# Design review: a nanobody against a MoaD/ThiS family protein

The target is a MoaD/ThiS family protein from a Thermoproteota archaeon.

Target sequence: MKVRFKLFSIFREEAGASEVVVQIPEGSTILDAVKELARVKPRLKKRLLNGDGTLKRGFHLMRDQRWPKPDEKVRDGDLIVIFPPVGGG

Starting nanobody, numbered sequentially along the chain: QVQLQESGGGLVQAGGSLRLSCAVSGSSLRIVFMGWYRQAPGKQREFVASIILGVIIVYRDSVKGRFTISRDNAKNTVYLQMNSLKPEDTAVYYCNAGIAPGASIYNFDRYWGQGTQVTVSS

Structure prediction before any mutation:
Amino acid sequence: MKVRFKLFSIFREEAGASEVVVQIPEGSTILDAVKELARVKPRLKKRLLNGDGTLKRGFHLMRDQRWPKPDEKVRDGDLIVIFPPVGGG
Amino acid sequence: QVQLQESGGGLVQAGGSLRLSCAVSGSSLRIVFMGWYRQAPGKQREFVASIILGVIIVYRDSVKGRFTISRDNAKNTVYLQMNSLKPEDTAVYYCNAGIAPGASIYNFDRYWGQGTQVTVSS
Repeated sequence: MKVRFKLFSIFREEAGASEVVVQIPEGSTILDAVKELARVKPRLKKRLLNGDGTLKRGFHLMRDQRWPKPDEKVRDGDLIVIFPPVGGG
Repeated sequence: QVQLQESGGGLVQAGGSLRLSCAVSGSSLRIVFMGWYRQAPGKQREFVASIILGVIIVYRDSVKGRFTISRDNAKNTVYLQMNSLKPEDTAVYYCNAGIAPGASIYNFDRYWGQGTQVTVSS
């Protein structure tokens, strides 16, 4: 299934794209989708993930005008917005 | 009490333009996002555009390049400039806002306006 990431500020710059589409297995979570984003755009890994594979703090991830939990399942065609904290950029 | 009031809807010919406004009233507002949804007859309400934390702008793909969302922070007002309108843009347009009662943006309530009709004739 496809998940679309819209990337802003430093995330857009380091990905080299404002949007990245990833393919992930059915039943995947938000965290799984972010891990796949980091795999296809390796420069993002340090900004998105801790060494233990959990989501890093210090950025915002929004889906459906909500702050999803990392273990929530994604759906085909989901749009996930990633941006830095307000006031920093 | 938080209230959202839309204005600026109407009837316009295809290719024309409209500007929607939505004013948010209430005391001590910390706005997490403001944006627009629309609903055509017999269809589900769909996302149009949003401003998140005053700086992050997201559009539905079908309106990108034709619609522009903007915000006047001093007035807590969001605008939707709709250019190159098509008959398929015909819908009731709803203002939507996420407003935090405290300092944390992770605790917000969602509010909706009453809607404003946009009709695009061919």

Every structure here, and every gain, loss or lack of change in binding, is computed rather than measured.

## CDR3 at target W67 and CDR2 at target F83

Trial 1, Y106A, is predicted to weaken binding relative to the starting baseline. In CDR3, binder Y106 hydrogen-bonds to target H60 and rests against H60 and W67. Alanine lacks both the ring and the hydroxyl, which may be why the variant has no reliably modelled pose.

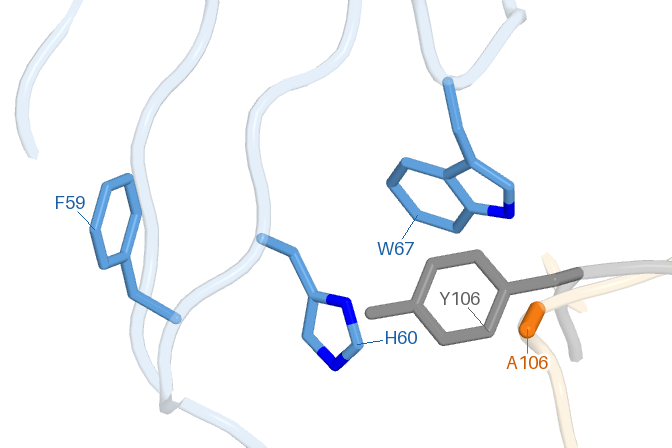
Y106A near target H60 and W67, with the old side chain gray, the new one orange and target residues blue. In every panel, a dashed line is a polar contact in that particular model; a bond that most other predictions lack is treated as absent in the text.

With F108Y+R110N in trial 2, predicted affinity decreases sharply. Binder F108 lies against target W67, and binder R110 against target R66 despite their like charges. The variant's placement is uncertain, and neither mutation can be blamed individually.

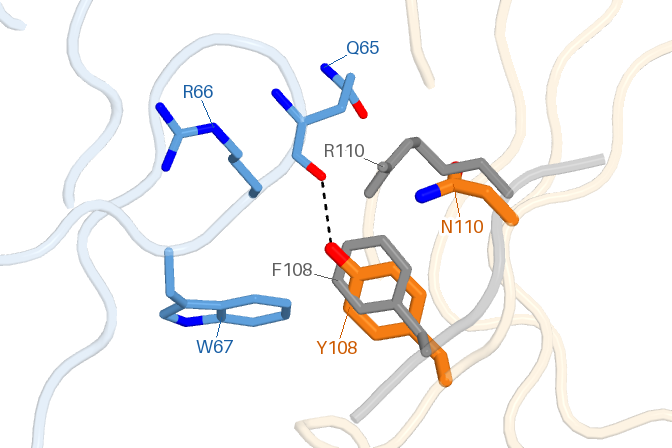
F108Y+R110N beside target Q65, R66 and W67.

Trial 3, I52K+Y59F, is predicted to weaken binding greatly. In CDR2, I52 sits on target M62 and F83, whereas binder Y59 only grazes target K6. A charge on that hydrophobic patch is the likelier cause, though there is no dependable pose to confirm it.

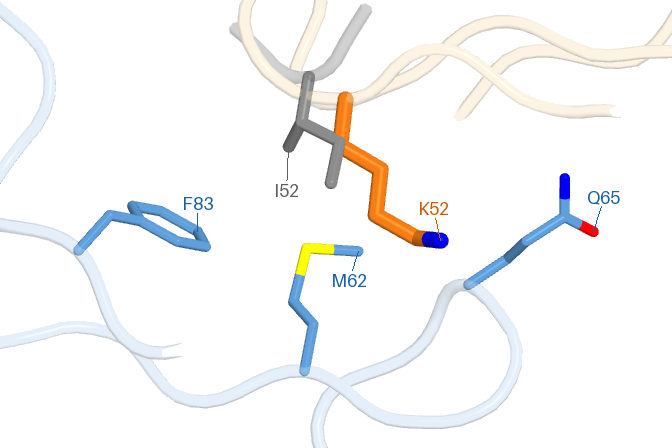
I52K near target M62, Q65 and F83.

Trial 4 combines L53G+Y106K, and predicted affinity decreases. Glycine removes the side chain that meets target F83 and V86, while lysine replaces the ring at target H60 and W67. Either loss could matter, and the new contacts are unresolved.

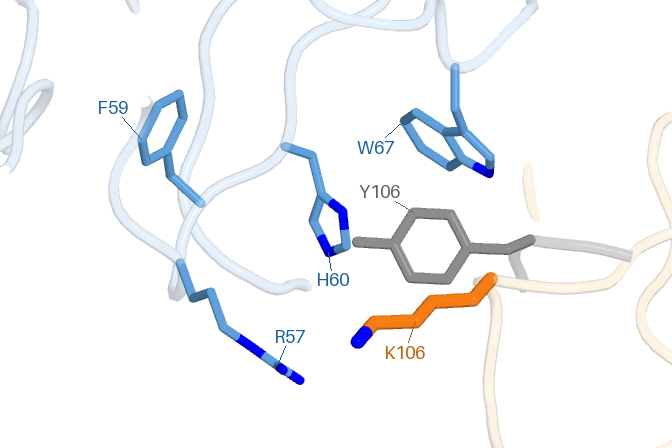
Y106K near target R57, F59, H60 and W67.

For I52Q alone, in trial 5, predicted affinity decreases steeply. The pose is again uncertain, but even an uncharged polar side chain appears to be a poor substitute for isoleucine against target M62 and F83.

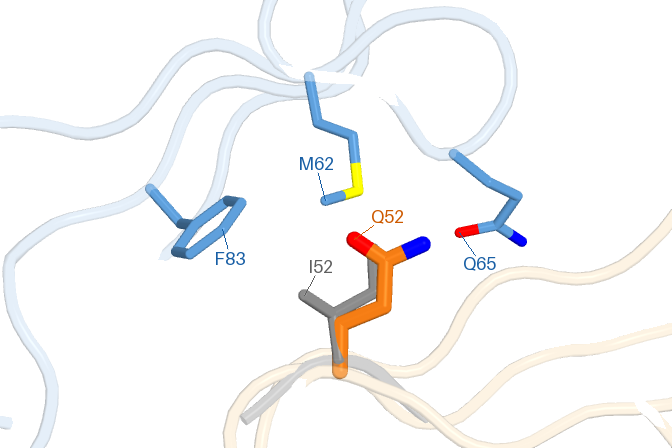
I52Q, overlaid on the baseline pose, with target M62, Q65 and F83.

## The edge at target K6 and the Q65–W67 loop

Trial 6, Y59Q, leaves predicted affinity about the same, and the baseline stays. Tyrosine and glutamine both just brush target K6, suggesting that this ring contributes little.

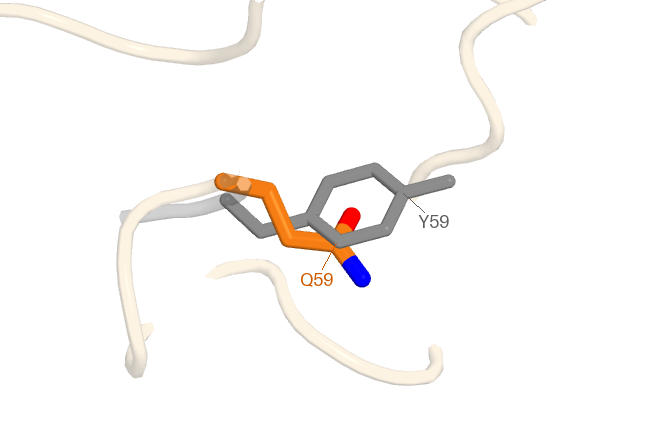
Y59Q, with no target residue close enough to draw.

I52S+Y106D, trial 7, is predicted to weaken binding severely. Serine offers little nonpolar surface to target M62 and F83, and aspartate has no ring for target H60 and W67. No trustworthy pose emerges, but the result agrees with the earlier losses at both positions.

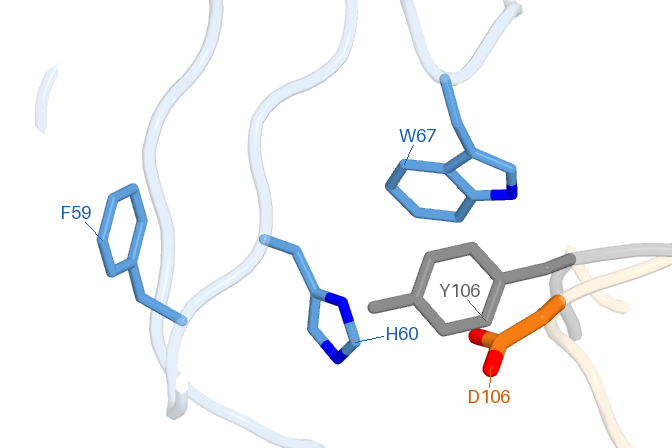
Y106D, overlaid on the baseline pose, near target F59, H60 and W67.

In trial 8, V32G+R110M, predicted affinity decreases greatly. Binder V32 in CDR1 only skims target M62 and W67, while binder R110 leans on target R66. As in trial 2, replacing R110 removes a like-charge pairing with no net benefit. The arginine may be useful, but the accompanying mutations and unresolved poses leave that open.

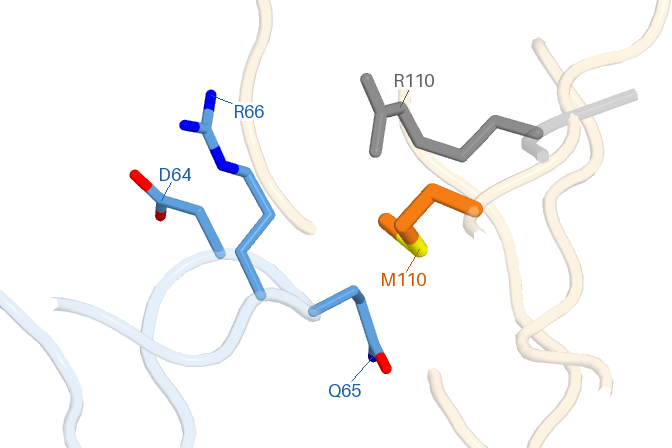
R110M beside target D64, Q65 and R66.

Trial 9, S50A, is predicted to weaken binding. The mutation deletes just the hydroxyl through which binder S50 hydrogen-bonds to target Q65. That bond probably matters, although the variant cannot be placed with confidence.

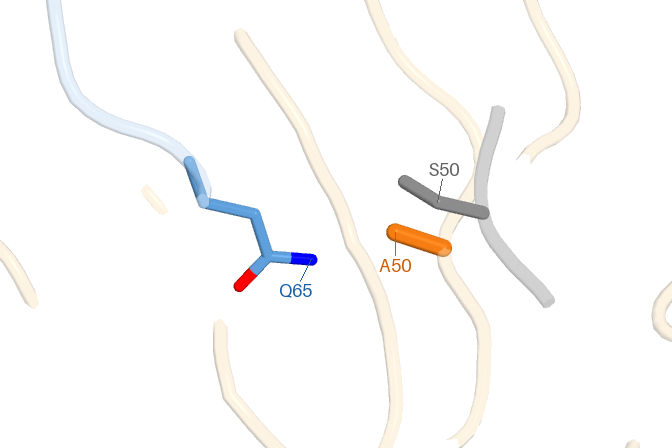
S50A next to target Q65.

## The target's F8/F83 patch and glycine tail

With L53Y in trial 10, predicted affinity decreases sharply. Binder L53 fits against target F83 and V86, where a rigid, bulkier ring may lack room. Without a reliable pose, crowding remains a guess.

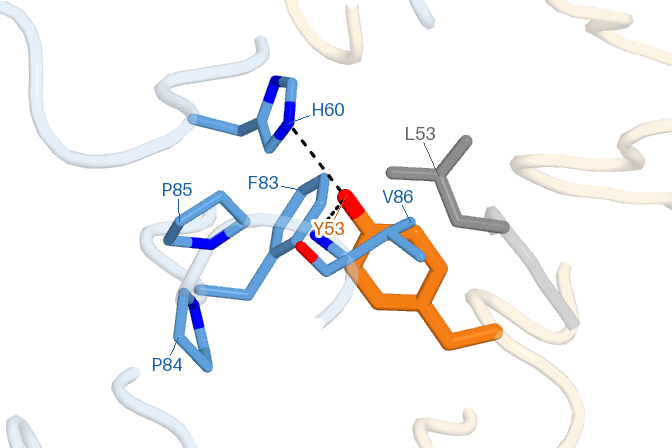
L53Y near target H60, F83, P84 and V86.

Trial 11, I56F, is predicted to strengthen binding and becomes the baseline. Phenylalanine keeps isoleucine's contacts with target F8 and F83 and extends to P84 and V86, plausibly covering the hydrophobic patch more fully. Elsewhere, binder K64 gains a salt bridge to target E19.

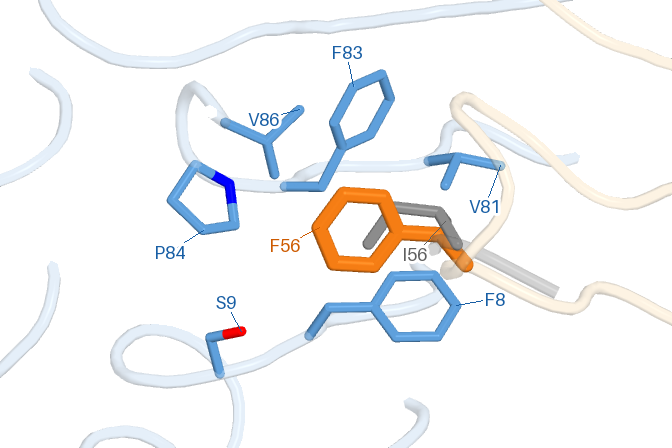
I56F among target F8, F83, P84 and V86.

Trial 12 adds F33N+L53R, and predicted affinity increases greatly, so both carry forward. Where binder F33 simply lay against target Q65, asparagine hydrogen-bonds to its backbone and side chain. Binder R53 gives up leucine's contact with target F83, keeps V86, and hydrogen-bonds to the backbone of target G87 and G89. A long hydrogen-bond donor seems well suited to the exposed backbone of a glycine tail.

Binder V32, F47 and I105 also gain contacts with target W67, Q65 and G89 respectively, while binder Y106 loosens from target H60 and W67. The gain cannot be divided between the two mutations.

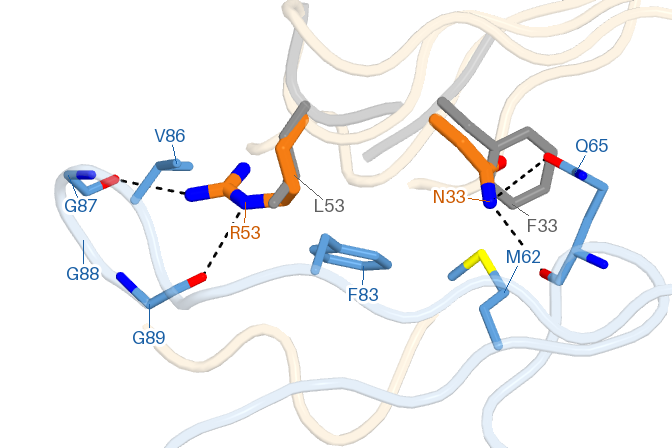
F33N+L53R with target Q65, V86, G87 and G89.

## CDR3 around target H60 and CDR2 along the strands

Y106F+F108L, trial 13, is predicted to weaken binding substantially. Binder F106 meets target H60 and W67 more closely than the baseline tyrosine, and binder L108 still touches W67. However, binder F47, R53 and I105 lose their respective contacts with target Q65, G87 and G89. These wider losses may outweigh the local gain.

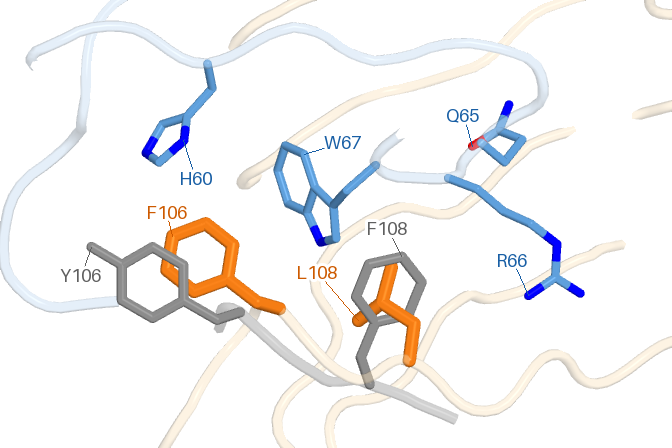
Y106F+F108L near target H60, R66 and W67.

Trial 14, N107L, has essentially no effect on predicted affinity and is not kept. Neither side chain engages the target steadily. Binder Y106 regains contact with target H60, with no evident benefit.

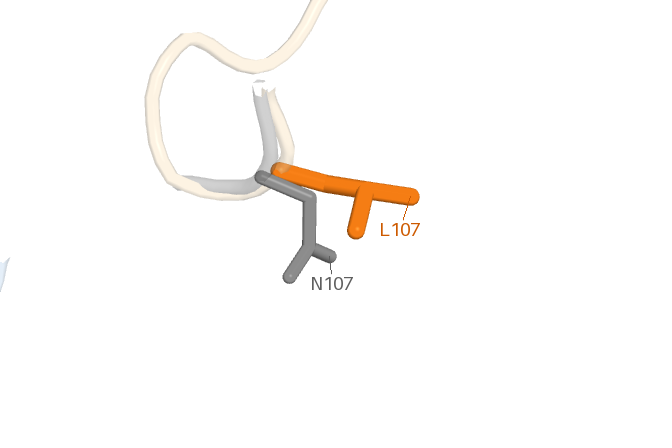
N107L, with no target residue within drawing range.

Trial 15 makes S50R+I52L+V58I+Y106D, and predicted affinity decreases steeply. Locally, little is lost: binder R50 still hydrogen-bonds to target Q65, binder L52 retains target M62 and F83, and binder I58 adds target K6 to F8 and V81. Binder D106 makes no lasting contact, where tyrosine grazed target W67.

Elsewhere, binder N33 and R53 lose their bonds to the backbone of target Q65 and G87, and binder Y37 parts from Q65. The bulky R50 may disturb its neighbours, but this trial does not isolate it.

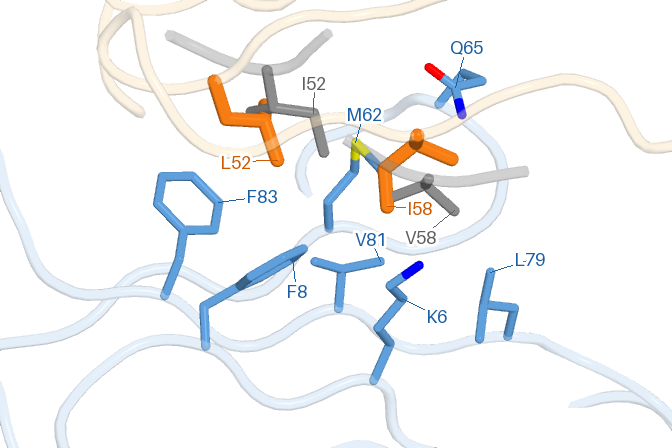
I52L+V58I against target K6, F8, M62, V81 and F83.

In trial 16, P101T+S104D+Y106R+N107L, predicted affinity increases, and all four mutations join the baseline. Only R106 contacts the target steadily, lying against W67, where arginine could make a cation–π interaction. Binder I105 gains target H60 but loses G89 and its backbone hydrogen bond to W67, and binder Y37 leaves target Q65. These mixed changes do not clearly explain the gain or single out a mutation.

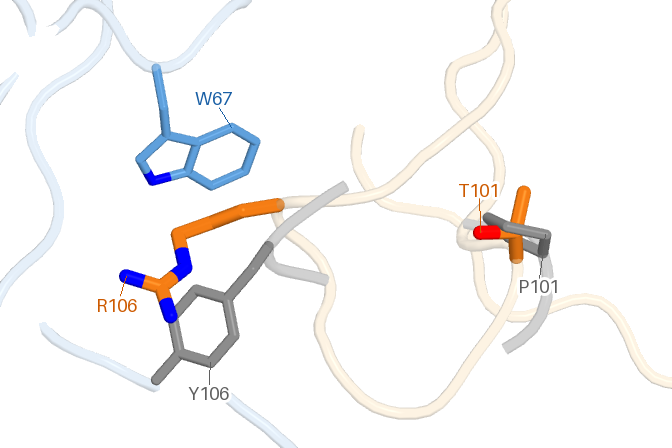
P101T+Y106R, shown with target W67.

Trial 17, N33T+I105L, is predicted to weaken binding. Threonine only brushes target M62 and Q65, forfeiting asparagine's hydrogen bonds. Leucine touches target G89 instead of H60 and W67, and binder R30 loses its bond to the backbone of target G88. Either mutation could account for the decrease.

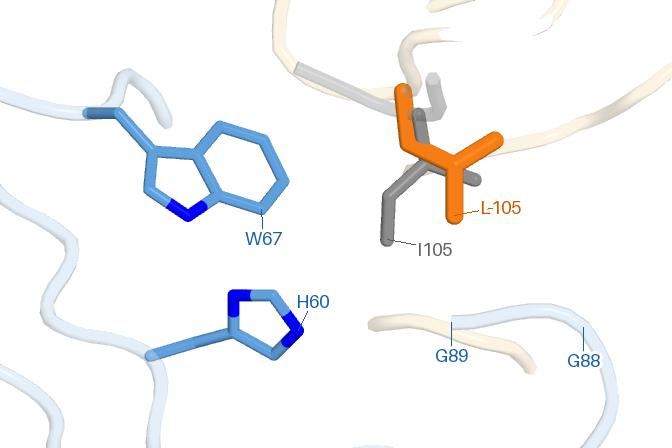
I105L near target H60, W67, G88 and G89.

## The interface as a whole

The best design is that of trial 16, carrying F33N+L53R+I56F+P101T+S104D+Y106R+N107L. Its interface is confidently modelled, and its predicted affinity is far above that of the start.

Final sequence: QVQLQESGGGLVQAGGSLRLSCAVSGSSLRIVNMGWYRQAPGKQREFVASIIRGVFIVYRDSVKGRFTISRDNAKNTVYLQMNSLKPEDTAVYYCNAGIATGADIRLFDRYWGQGTQVTVSS

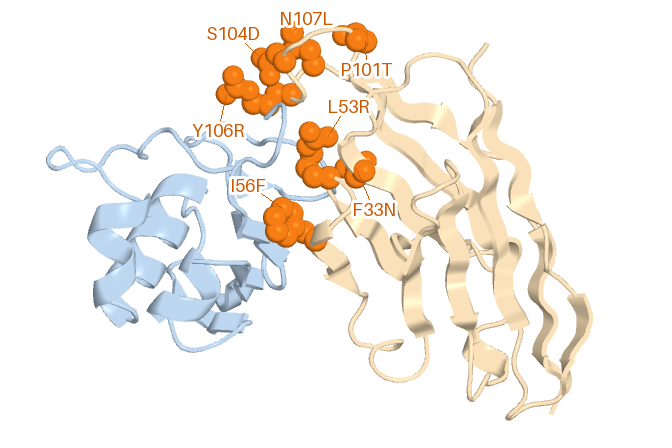
The final complex, with the target pale blue, the binder pale orange and side chains that differ from the start as orange spheres.

The predictions favor nonpolar cover for target F8, M62, V81 and F83, supplied by binder I52, V58 and an aromatic ring at 56. They favor hydrogen-bonding partners elsewhere: compact binder N33 and S50 for target Q65, and binder R30 and R53 for the glycine tail. Target W67 is surrounded by binder V32, I105, R106 and F108, while binder D61 and K64 form salt bridges with target R4 and E19. Binder positions 59 and 107 tolerate the single changes tried.

In the binder, the predictions argue against polar residues at 52, tyrosine at 53, and alanine at 50 or 106. Replacing V32, N33, I105, F108 or R110 also looks risky, though that evidence comes only from combined mutations. Even conservative swaps can accompany losses elsewhere, so the favored designs are those that preserve the hydrogen bonds to target Q65 and the glycine tail.